# Editing a nanobody against a DUF739 family protein

The target, a DUF739 family protein from Bacillota: MNYVYDYSRFRGDIKAKFKTECNFSRAMGFTSQNSLSDRFNGKVAWRQDEMKKACELLEQPLEMVKTYFFTYVVRK

The starting nanobody, numbered sequentially along its chain: QVQLVESGGGLVRPGGSLRLSCAASGSTFSDLSMGWYRQAPGKQRELVARILTDGSTIYADSVKGRFTISRDNAKNAVYLQMNSLKPEDTAVYYCNAKDLDAPIRDYWGQGTQVTVSS

In silico complex, binder last:
């Protein structure tokens, strides 16, 4: 069995604060339309500075890095 | 603890400009995410602008192109330059600081009144 990261809480908080993932991607400073989706799909790893900025944008404590980026589920 | 004191509010005619200042006391200013919020009578407090610890800025759609947030870490200060003011900008403006490296703490100033009227 493989483990993948579960971003459900992070994506929910993005929608609550920024309304769309496109708005959040722009606020992160991502320039490619695939930048955010590639990170959610596991094609691109999140950098530590990106995790910090994401928490800052969502007005959440840095402790939320664990919940947002290091929650995993079993992949079939 | 962080204390925040706003200044620079006042009465101005439509199309005028004001510059708000927020002085912060505390040794960790560069680690704070800073922002300006406003509250008009009978309305909820709303975001106007934020400036993050890396210098990135966010603006409410209603103020984009007219307002500019900036920070001076050497002076422990954040500023809001407000140009092309409209009557709908009338509100109490609050400085906000968030400390993200500890249990989250919001710090708020007492607010400064901005009135845009002919």
């Amino acid at each position: 069995m493989n483990y993948v990261y579960d971003y459900s809480r992070f994506r929910g908080d993005i929608k609550a604060k920024f309304k769309t993932e496109c708005n959040f991607s722009r606020a992160m400073g991502f320039t490619s339309q695939n930048s955010l989706s590639d990170r959610f799909n596991g094609k691109v790893a999140w950098r530590q500075d990106e995790m910090k900025k994401a928490c800052e944008l969502l007005e959440q404590p840095l402790e939320m890095v664990k919940t947002y980026f290091f929650t995993y589920v079993v992949r079939k | 603890q962080v204390q925040l004191v706003e200044s620079g509010g006042g009465l101005v005619r439509p199309g005028g400009s004001l510059r708000l200042s927020c002085a912060a006391s505390g040794s960790t200013f560069s680690d704070l995410s800073m922002g300006w919020y406003r509250q008009a009578p009978g309305k909820q407090r709303e975001l106007v602008a934020r400036i993050l610890t890396d210098g990135s800025t966010i603006y409410a759609d209603s103020v984009k192109g007219r307002f500019t947030i900036s920070r001076d870490n050497a002076k422990n200060a954040v500023y809001l330059q407000m140009n092309s003011l409209k009557p709908e900008d009338t509100a109490v403006y609050y400085c906000n600081a968030k400390d993200l490296d500890a249990p989250i703490r919001d710090y708020w100033g007492q607010g400064t009144q901005v009135t845009v009227s002919s």

The structures and binding effects that follow, however believable, were computed and not measured.

## Step 1: Arg50Tyr + Leu52Tyr + Ile58Met

We began in the nanobody's CDR2, where Arg50 lay against target Glu59, Leu52 against Lys53, Glu56 and Leu57, and Ile58 against Leu57. The variant came out behind the starting design in the prediction. It could not be placed reliably, perhaps because two aromatic rings crowded the site.

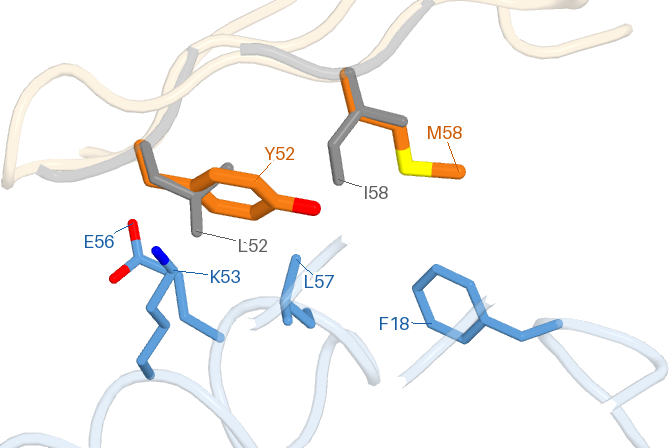
Leu52Tyr and Ile58Met on the earlier pose near target Phe18, Lys53, Glu56 and Leu57, with old side chains gray, new ones orange and target residues blue. Only one of the repeated predictions is pictured each time, with dashes for its possible hydrogen bonds; the text follows the consensus of the predictions, so the two can differ.

## Step 2: Ser56Asp + Leu100Pro + Ile104Val

Ser56 hydrogen-bonded to target Lys53. In CDR3, Leu100 touched target Glu56 and bonded backbone to backbone with Leu62, while Ile104 met Gln60 and Pro61. Predicted affinity was lower, and the pose uncertain. Proline restricts the backbone and lacks an amide hydrogen, so it may have disturbed that pairing.

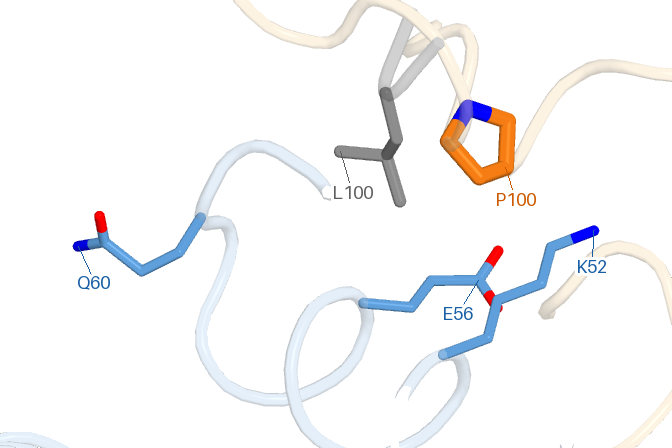
Leu100Pro beside target Lys52, Glu56 and Gln60.

## Step 3: Leu52Arg + Asp54Tyr + Ile104Tyr

Asp54 formed a salt bridge with target Lys53, which Leu52 also touched, and Ile104 rested on the target's Gln60–Pro61 loop. This variant scored below the start, with no dependable placement. Removing an acid and adding a base near a lysine plausibly hurt.

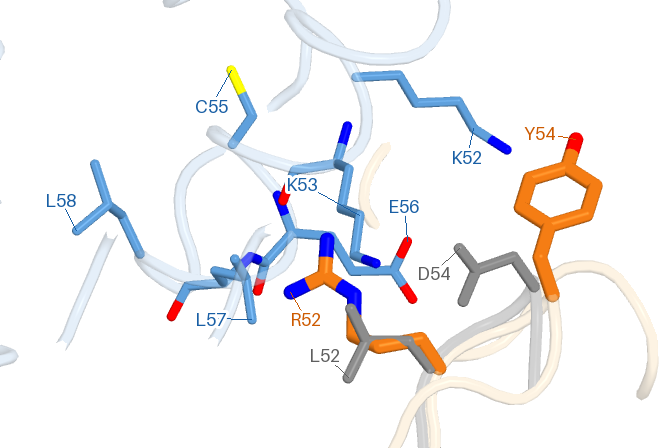
Leu52Arg and Asp54Tyr on the earlier pose, near target Lys53, Glu56 and Leu57.

## Step 4: Phe29Val + Leu32Tyr + Lys98Arg

Phe29 and Leu32, in CDR1, had no lasting contact with the target, whereas Lys98 leaned on its Glu59. The edits were predicted to weaken binding. No clear pose emerged, and the old contacts did not explain why.

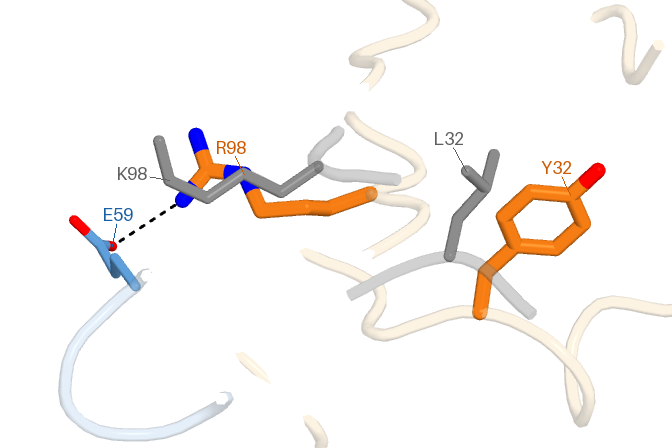
Lys98Arg and Leu32Tyr, with target Glu59.

## Step 5: Lys98Arg + Leu100Ile + Ile104Ser

These CDR3 residues lined the target from Glu56 to Leu62. The result was inferior by the score and had no settled pose. Arginine kept the charge at 98, but its broader tip might have fitted poorly beside target Glu59.

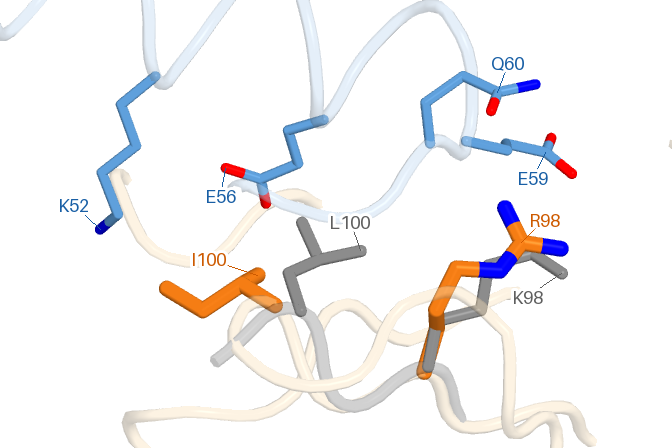
Leu100Ile and Lys98Arg on the earlier pose, near target Lys52, Glu56, Glu59 and Gln60.

## Step 6: Asp54Ile + Lys98Arg + Ala102Glu

Asp54 paired with target Lys53, Lys98 met Glu59, and Ala102 grazed Pro61. The variant fell behind in the prediction, its position unresolved. Isoleucine could not keep the salt bridge, a likely cost, so we stayed with the starting design.

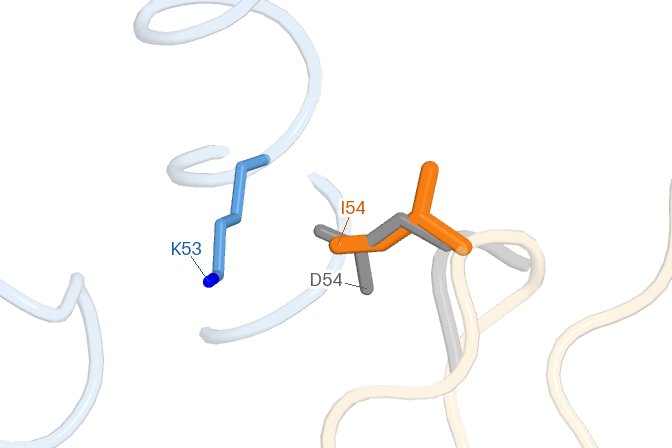
Asp54Ile on the earlier pose, facing target Lys53.

## Step 7: Ser33Gly + Asp101Thr

Ser33, in CDR1, only brushed target Glu56, and Asp101 only brushed Leu62. The pair scored above the start and became the best design so far.

Gly33 still skimmed target Glu56, and Thr101 lightly touched Pro61. The clearer change was elsewhere: the nanobody's Arg50 gained hydrogen bonds to the backbone of target Glu56 and Leu57. Glycine may have allowed a closer approach, or shedding a negative charge may have suited this acidic stretch; the step could not separate the two.

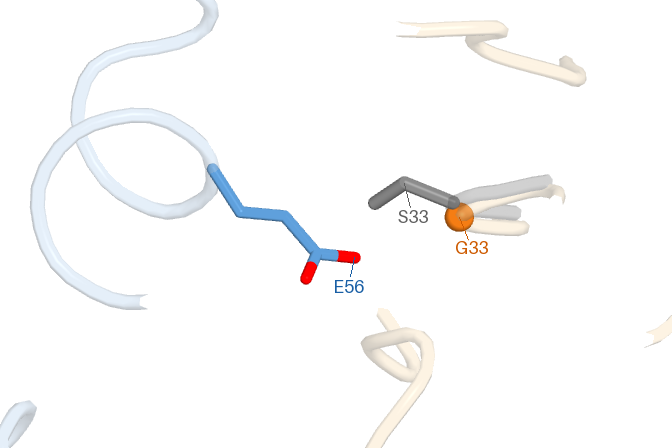
Ser33Gly next to target Glu56.

## Step 8: Arg50Ala + Ile58Ser + Ala102Asp

Arg50 now held those backbone bonds and a salt bridge to target Glu59. Ile58 covered target Leu57, and Ala102 touched Glu63. Predicted affinity was far lower than for the best design so far, and the pose was unreliable. The edits probably stripped away both polar and hydrophobic contacts while putting an acid near another acid.

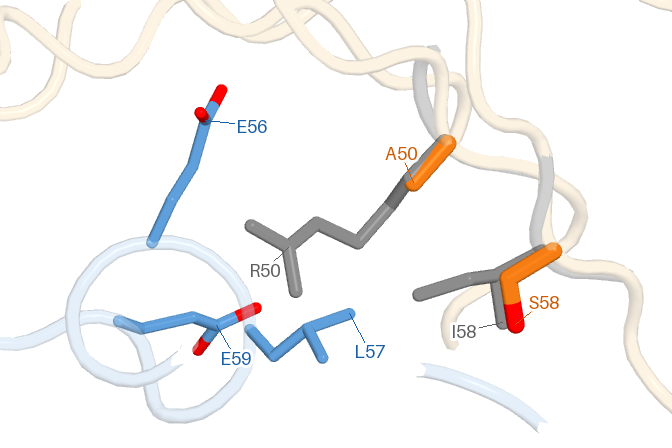
Arg50Ala and Ile58Ser on the earlier pose, by target Glu56, Leu57 and Glu59.

## Step 9: Arg50Trp + Leu52Arg

Arg50 and Leu52 together gripped target Lys53, Glu56, Leu57 and Glu59. This variant came out far behind in the prediction and found no convincing placement. Tryptophan could not supply arginine's charge, and moving that charge to 52 presumably spoiled a hydrophobic contact.

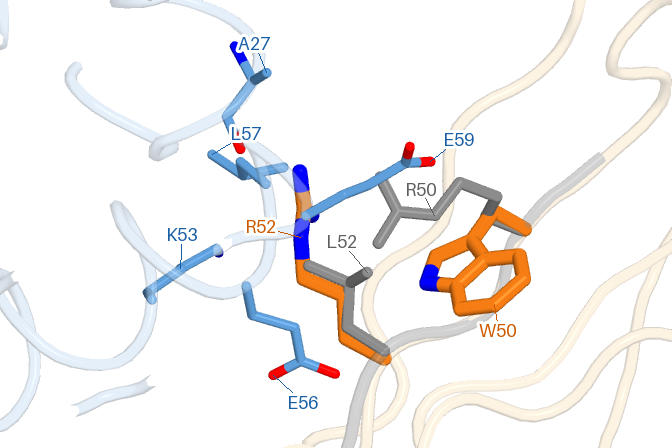
Leu52Arg and Arg50Trp on the earlier pose, near target Lys53, Glu56, Leu57 and Glu59.

## Step 10: Gly33Ala + Leu52Gln + Leu100Ile

All three residues bordered target Glu56, though Gly33 did so only faintly. The combination was far inferior by the score, with its pose in doubt. Polar glutamine may have been a poor partner for target Leu57, and even a methyl at 33 may have taken needed room.

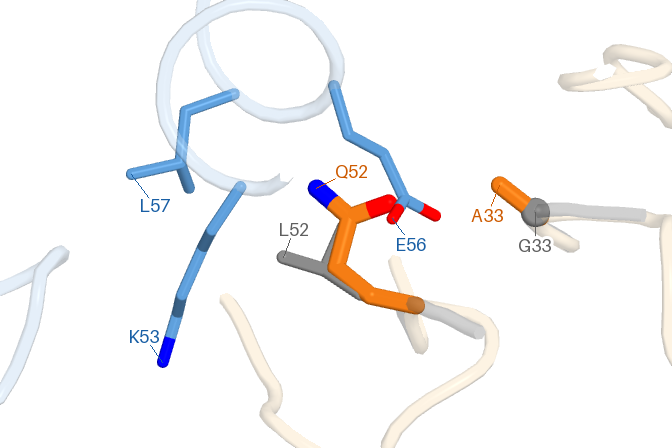
Leu52Gln and Gly33Ala on the earlier pose, beside target Lys53, Glu56 and Leu57.

## Step 11: Leu52Arg + Asp54Tyr + Leu100Tyr

Leu52 and Asp54 flanked target Lys53, and Leu100 sat against Glu56. The edits were predicted to weaken binding greatly. Without a trustworthy pose, we could only suspect the charge mismatch of step 3, perhaps compounded by a bulky ring at 100.

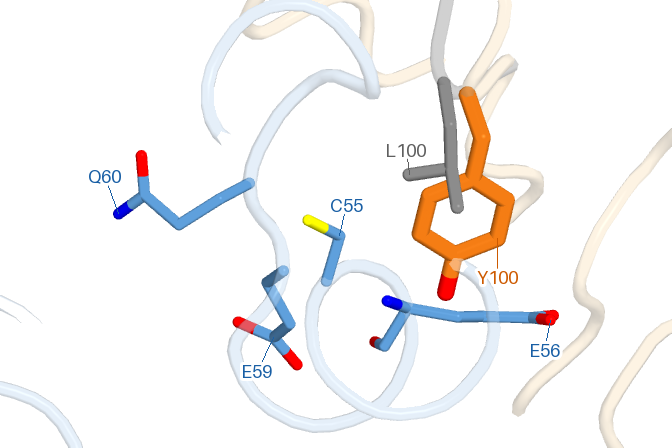
Leu100Tyr on the earlier pose, near target Cys55, Glu56, Glu59 and Gln60.

## Step 12: Asp54Asn + Leu100Asp

Asp54 supplied the bridge to target Lys53, and Leu100 a nonpolar surface against Glu56. The variant scored far below the best design so far and could not be positioned with confidence. Asparagine kept the shape but lost the charge, while the new aspartate probably repelled target Glu56.

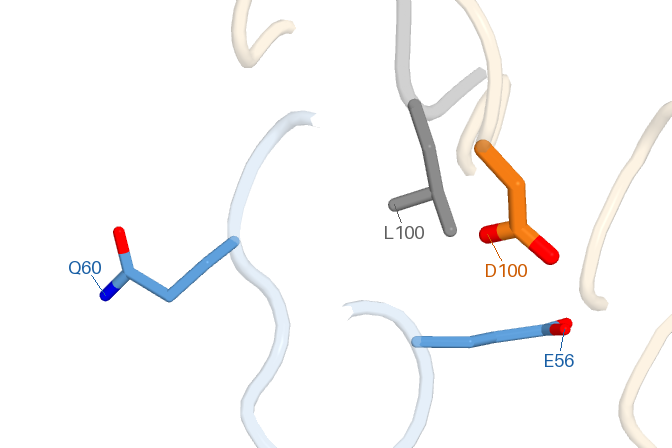
Leu100Asp on the earlier pose, by target Glu56 and Gln60.

## Step 13: Asp54Arg + Ile104Leu

Again the residues concerned were Asp54, at target Lys53, and Ile104, at Gln60 and Pro61. Predicted affinity was much lower, with no firm pose. Turning a salt bridge into a meeting of positive charges seemed the likelier cause.

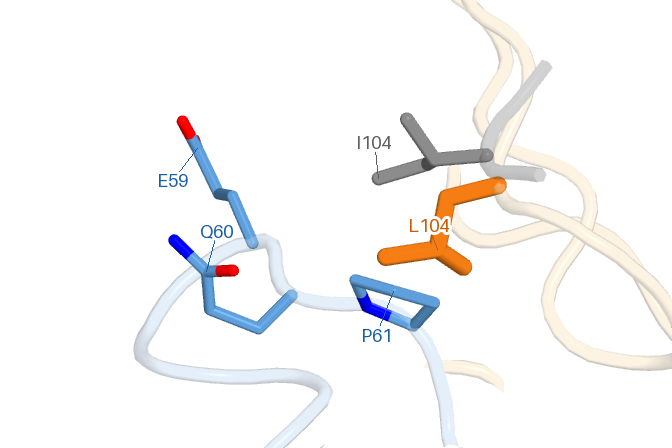
Ile104Leu on the earlier pose, near target Glu59, Gln60 and Pro61.

## Step 14: Ile58Leu + Leu100Ile + Asp106Gln

Ile58 touched target Leu57, Leu100 engaged Glu56 and the Leu62 backbone, and Asp106 had no regular partner. The variant came out ahead in the prediction, and all three edits were carried forward.

Leu58 lightly touched target Ala27 and Leu57. Ile100 kept the backbone bond and lay against target Cys55, Glu56 and Leu62, while Gln106 stayed clear. The nanobody's Lys98 gained a salt bridge to target Glu59, and its Ile104 lost Gln60. Reshaped side chains may have seated CDR3 better. Since Leu100Ile also appeared in steps 5 and 10, its value could not be judged apart from its companions.

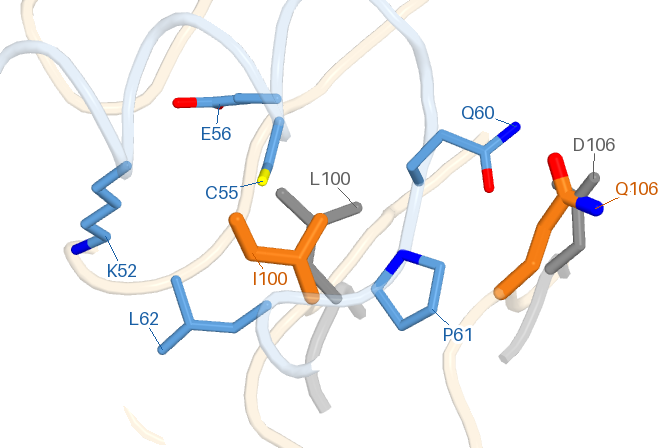
Leu100Ile and Asp106Gln, with target Lys52, Cys55, Glu56 and Leu62.

## Step 15: Gly33Ser + Asp54Val + Ile100Leu

Gly33 skimmed target Glu56, Asp54 paired with Lys53, and Ile100 met Cys55, Glu56 and Leu62. This design was far inferior by the score, and its placement was unclear. It undid two retained edits and removed a salt bridge, any of which could have mattered.

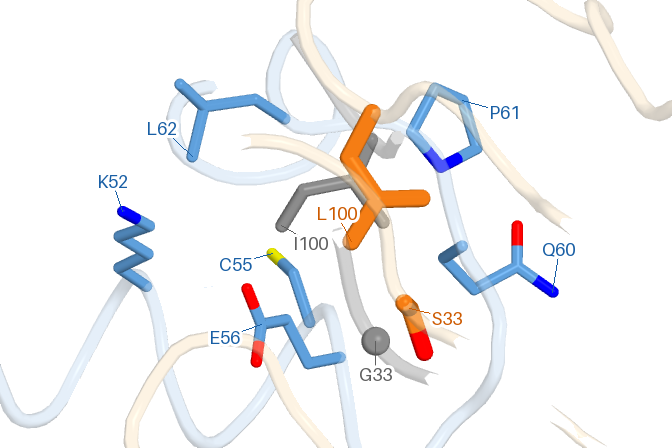
Ile100Leu and Gly33Ser, near target Cys55, Glu56 and Leu62.

## Step 16: Thr101Val + Ala102Asn + Ile104Ser

By now Thr101 only grazed target Leu62, and neither Ala102 nor Ile104 held a persistent contact. The edits were predicted to strengthen binding, giving a new best design so far.

The backbone bond to target Leu62 passed from Ile100 to Val101. Ile100 traded target Cys55 for Lys52, Pro103 settled against Glu59, Asn102 brushed Pro61, and Ser104 remained free. The nanobody's Arg50 also came near the like-charged target Lys17, a possible cost. CDR3 had apparently shifted to a better fit, perhaps helped by serine replacing an idle hydrophobic side chain, though no edit was tested alone.

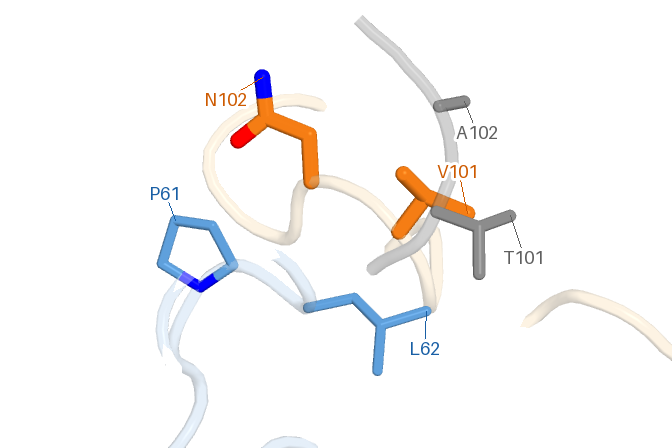
Thr101Val and Ala102Asn beside target Pro61 and Leu62.

## Step 17: Leu52Met + Ser56Leu

Leu52 lay across target Lys53, Glu56 and Leu57, and Ser56 hydrogen-bonded to Lys53. The pair scored far below the best design so far, without a credible pose. Leucine had no hydroxyl to offer the lysine, and flexible methionine may have fitted less snugly.

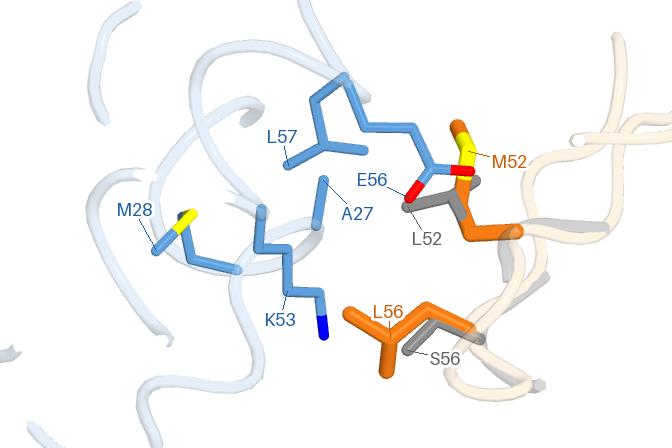
Leu52Met and Ser56Leu on the earlier pose, near target Ala27, Lys53, Glu56 and Leu57.

## Step 18: Gly33Ser + Asp54Val + Ile100Leu

The edits of step 15 returned, with Gly33 and Asp54 placed as before and Ile100 now against target Lys52 and Glu56. Predicted affinity was once more far lower, and the pose indeterminate. The revised CDR3 evidently could not compensate.

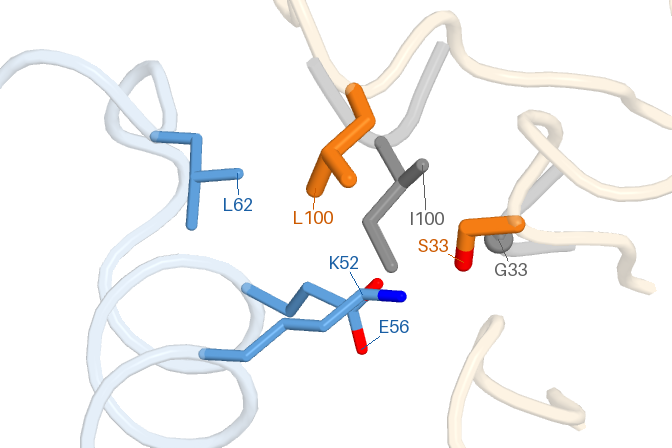
Ile100Leu and Gly33Ser, by target Lys52, Glu56 and Leu62.

## What this target wants from a binder

The best design overall came from step 16, and it scored far above the start with a confidently modelled interface. It carried Ser33Gly + Ile58Leu + Leu100Ile + Asp101Val + Ala102Asn + Ile104Ser + Asp106Gln.

Its sequence: QVQLVESGGGLVRPGGSLRLSCAASGSTFSDLGMGWYRQAPGKQRELVARILTDGSTLYADSVKGRFTISRDNAKNAVYLQMNSLKPEDTAVYYCNAKDIVNPSRQYWGQGTQVTVSS

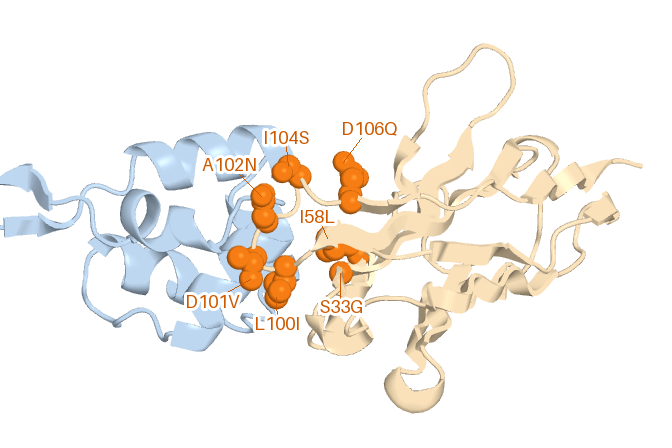
The final complex, with the target pale blue, the nanobody pale orange and side chains differing from the start as orange spheres.

The predictions favored matched charges and hydrogen bonds along the target's helix and adjoining loop. The nanobody's Asp54 and Ser56 answered target Lys53, Thr53 bonded to Glu56, and Arg50 and Lys98 bridged to Glu59, with Arg50 also reaching the target's backbone.

They also favored medium-sized aliphatic side chains: the nanobody's Leu52 over target Lys53, Glu56 and Leu57, its Leu58 over Phe18, Ala27 and Leu57, and its Ile100 against Lys52 and Glu56. Val101 paired with the target's Leu62 backbone, Pro103 covered the Glu59–Pro61 loop, and the leading designs kept glycine at 33.

Every variant that replaced the nanobody's Arg50, Leu52, Asp54, Ser56 or Lys98 fell behind, as did those with proline, tyrosine or aspartate at 100. Because edits always came in groups, these were patterns and not verdicts on single residues. What the predictions favored overall was leaving those anchors intact and adjusting the residues around them.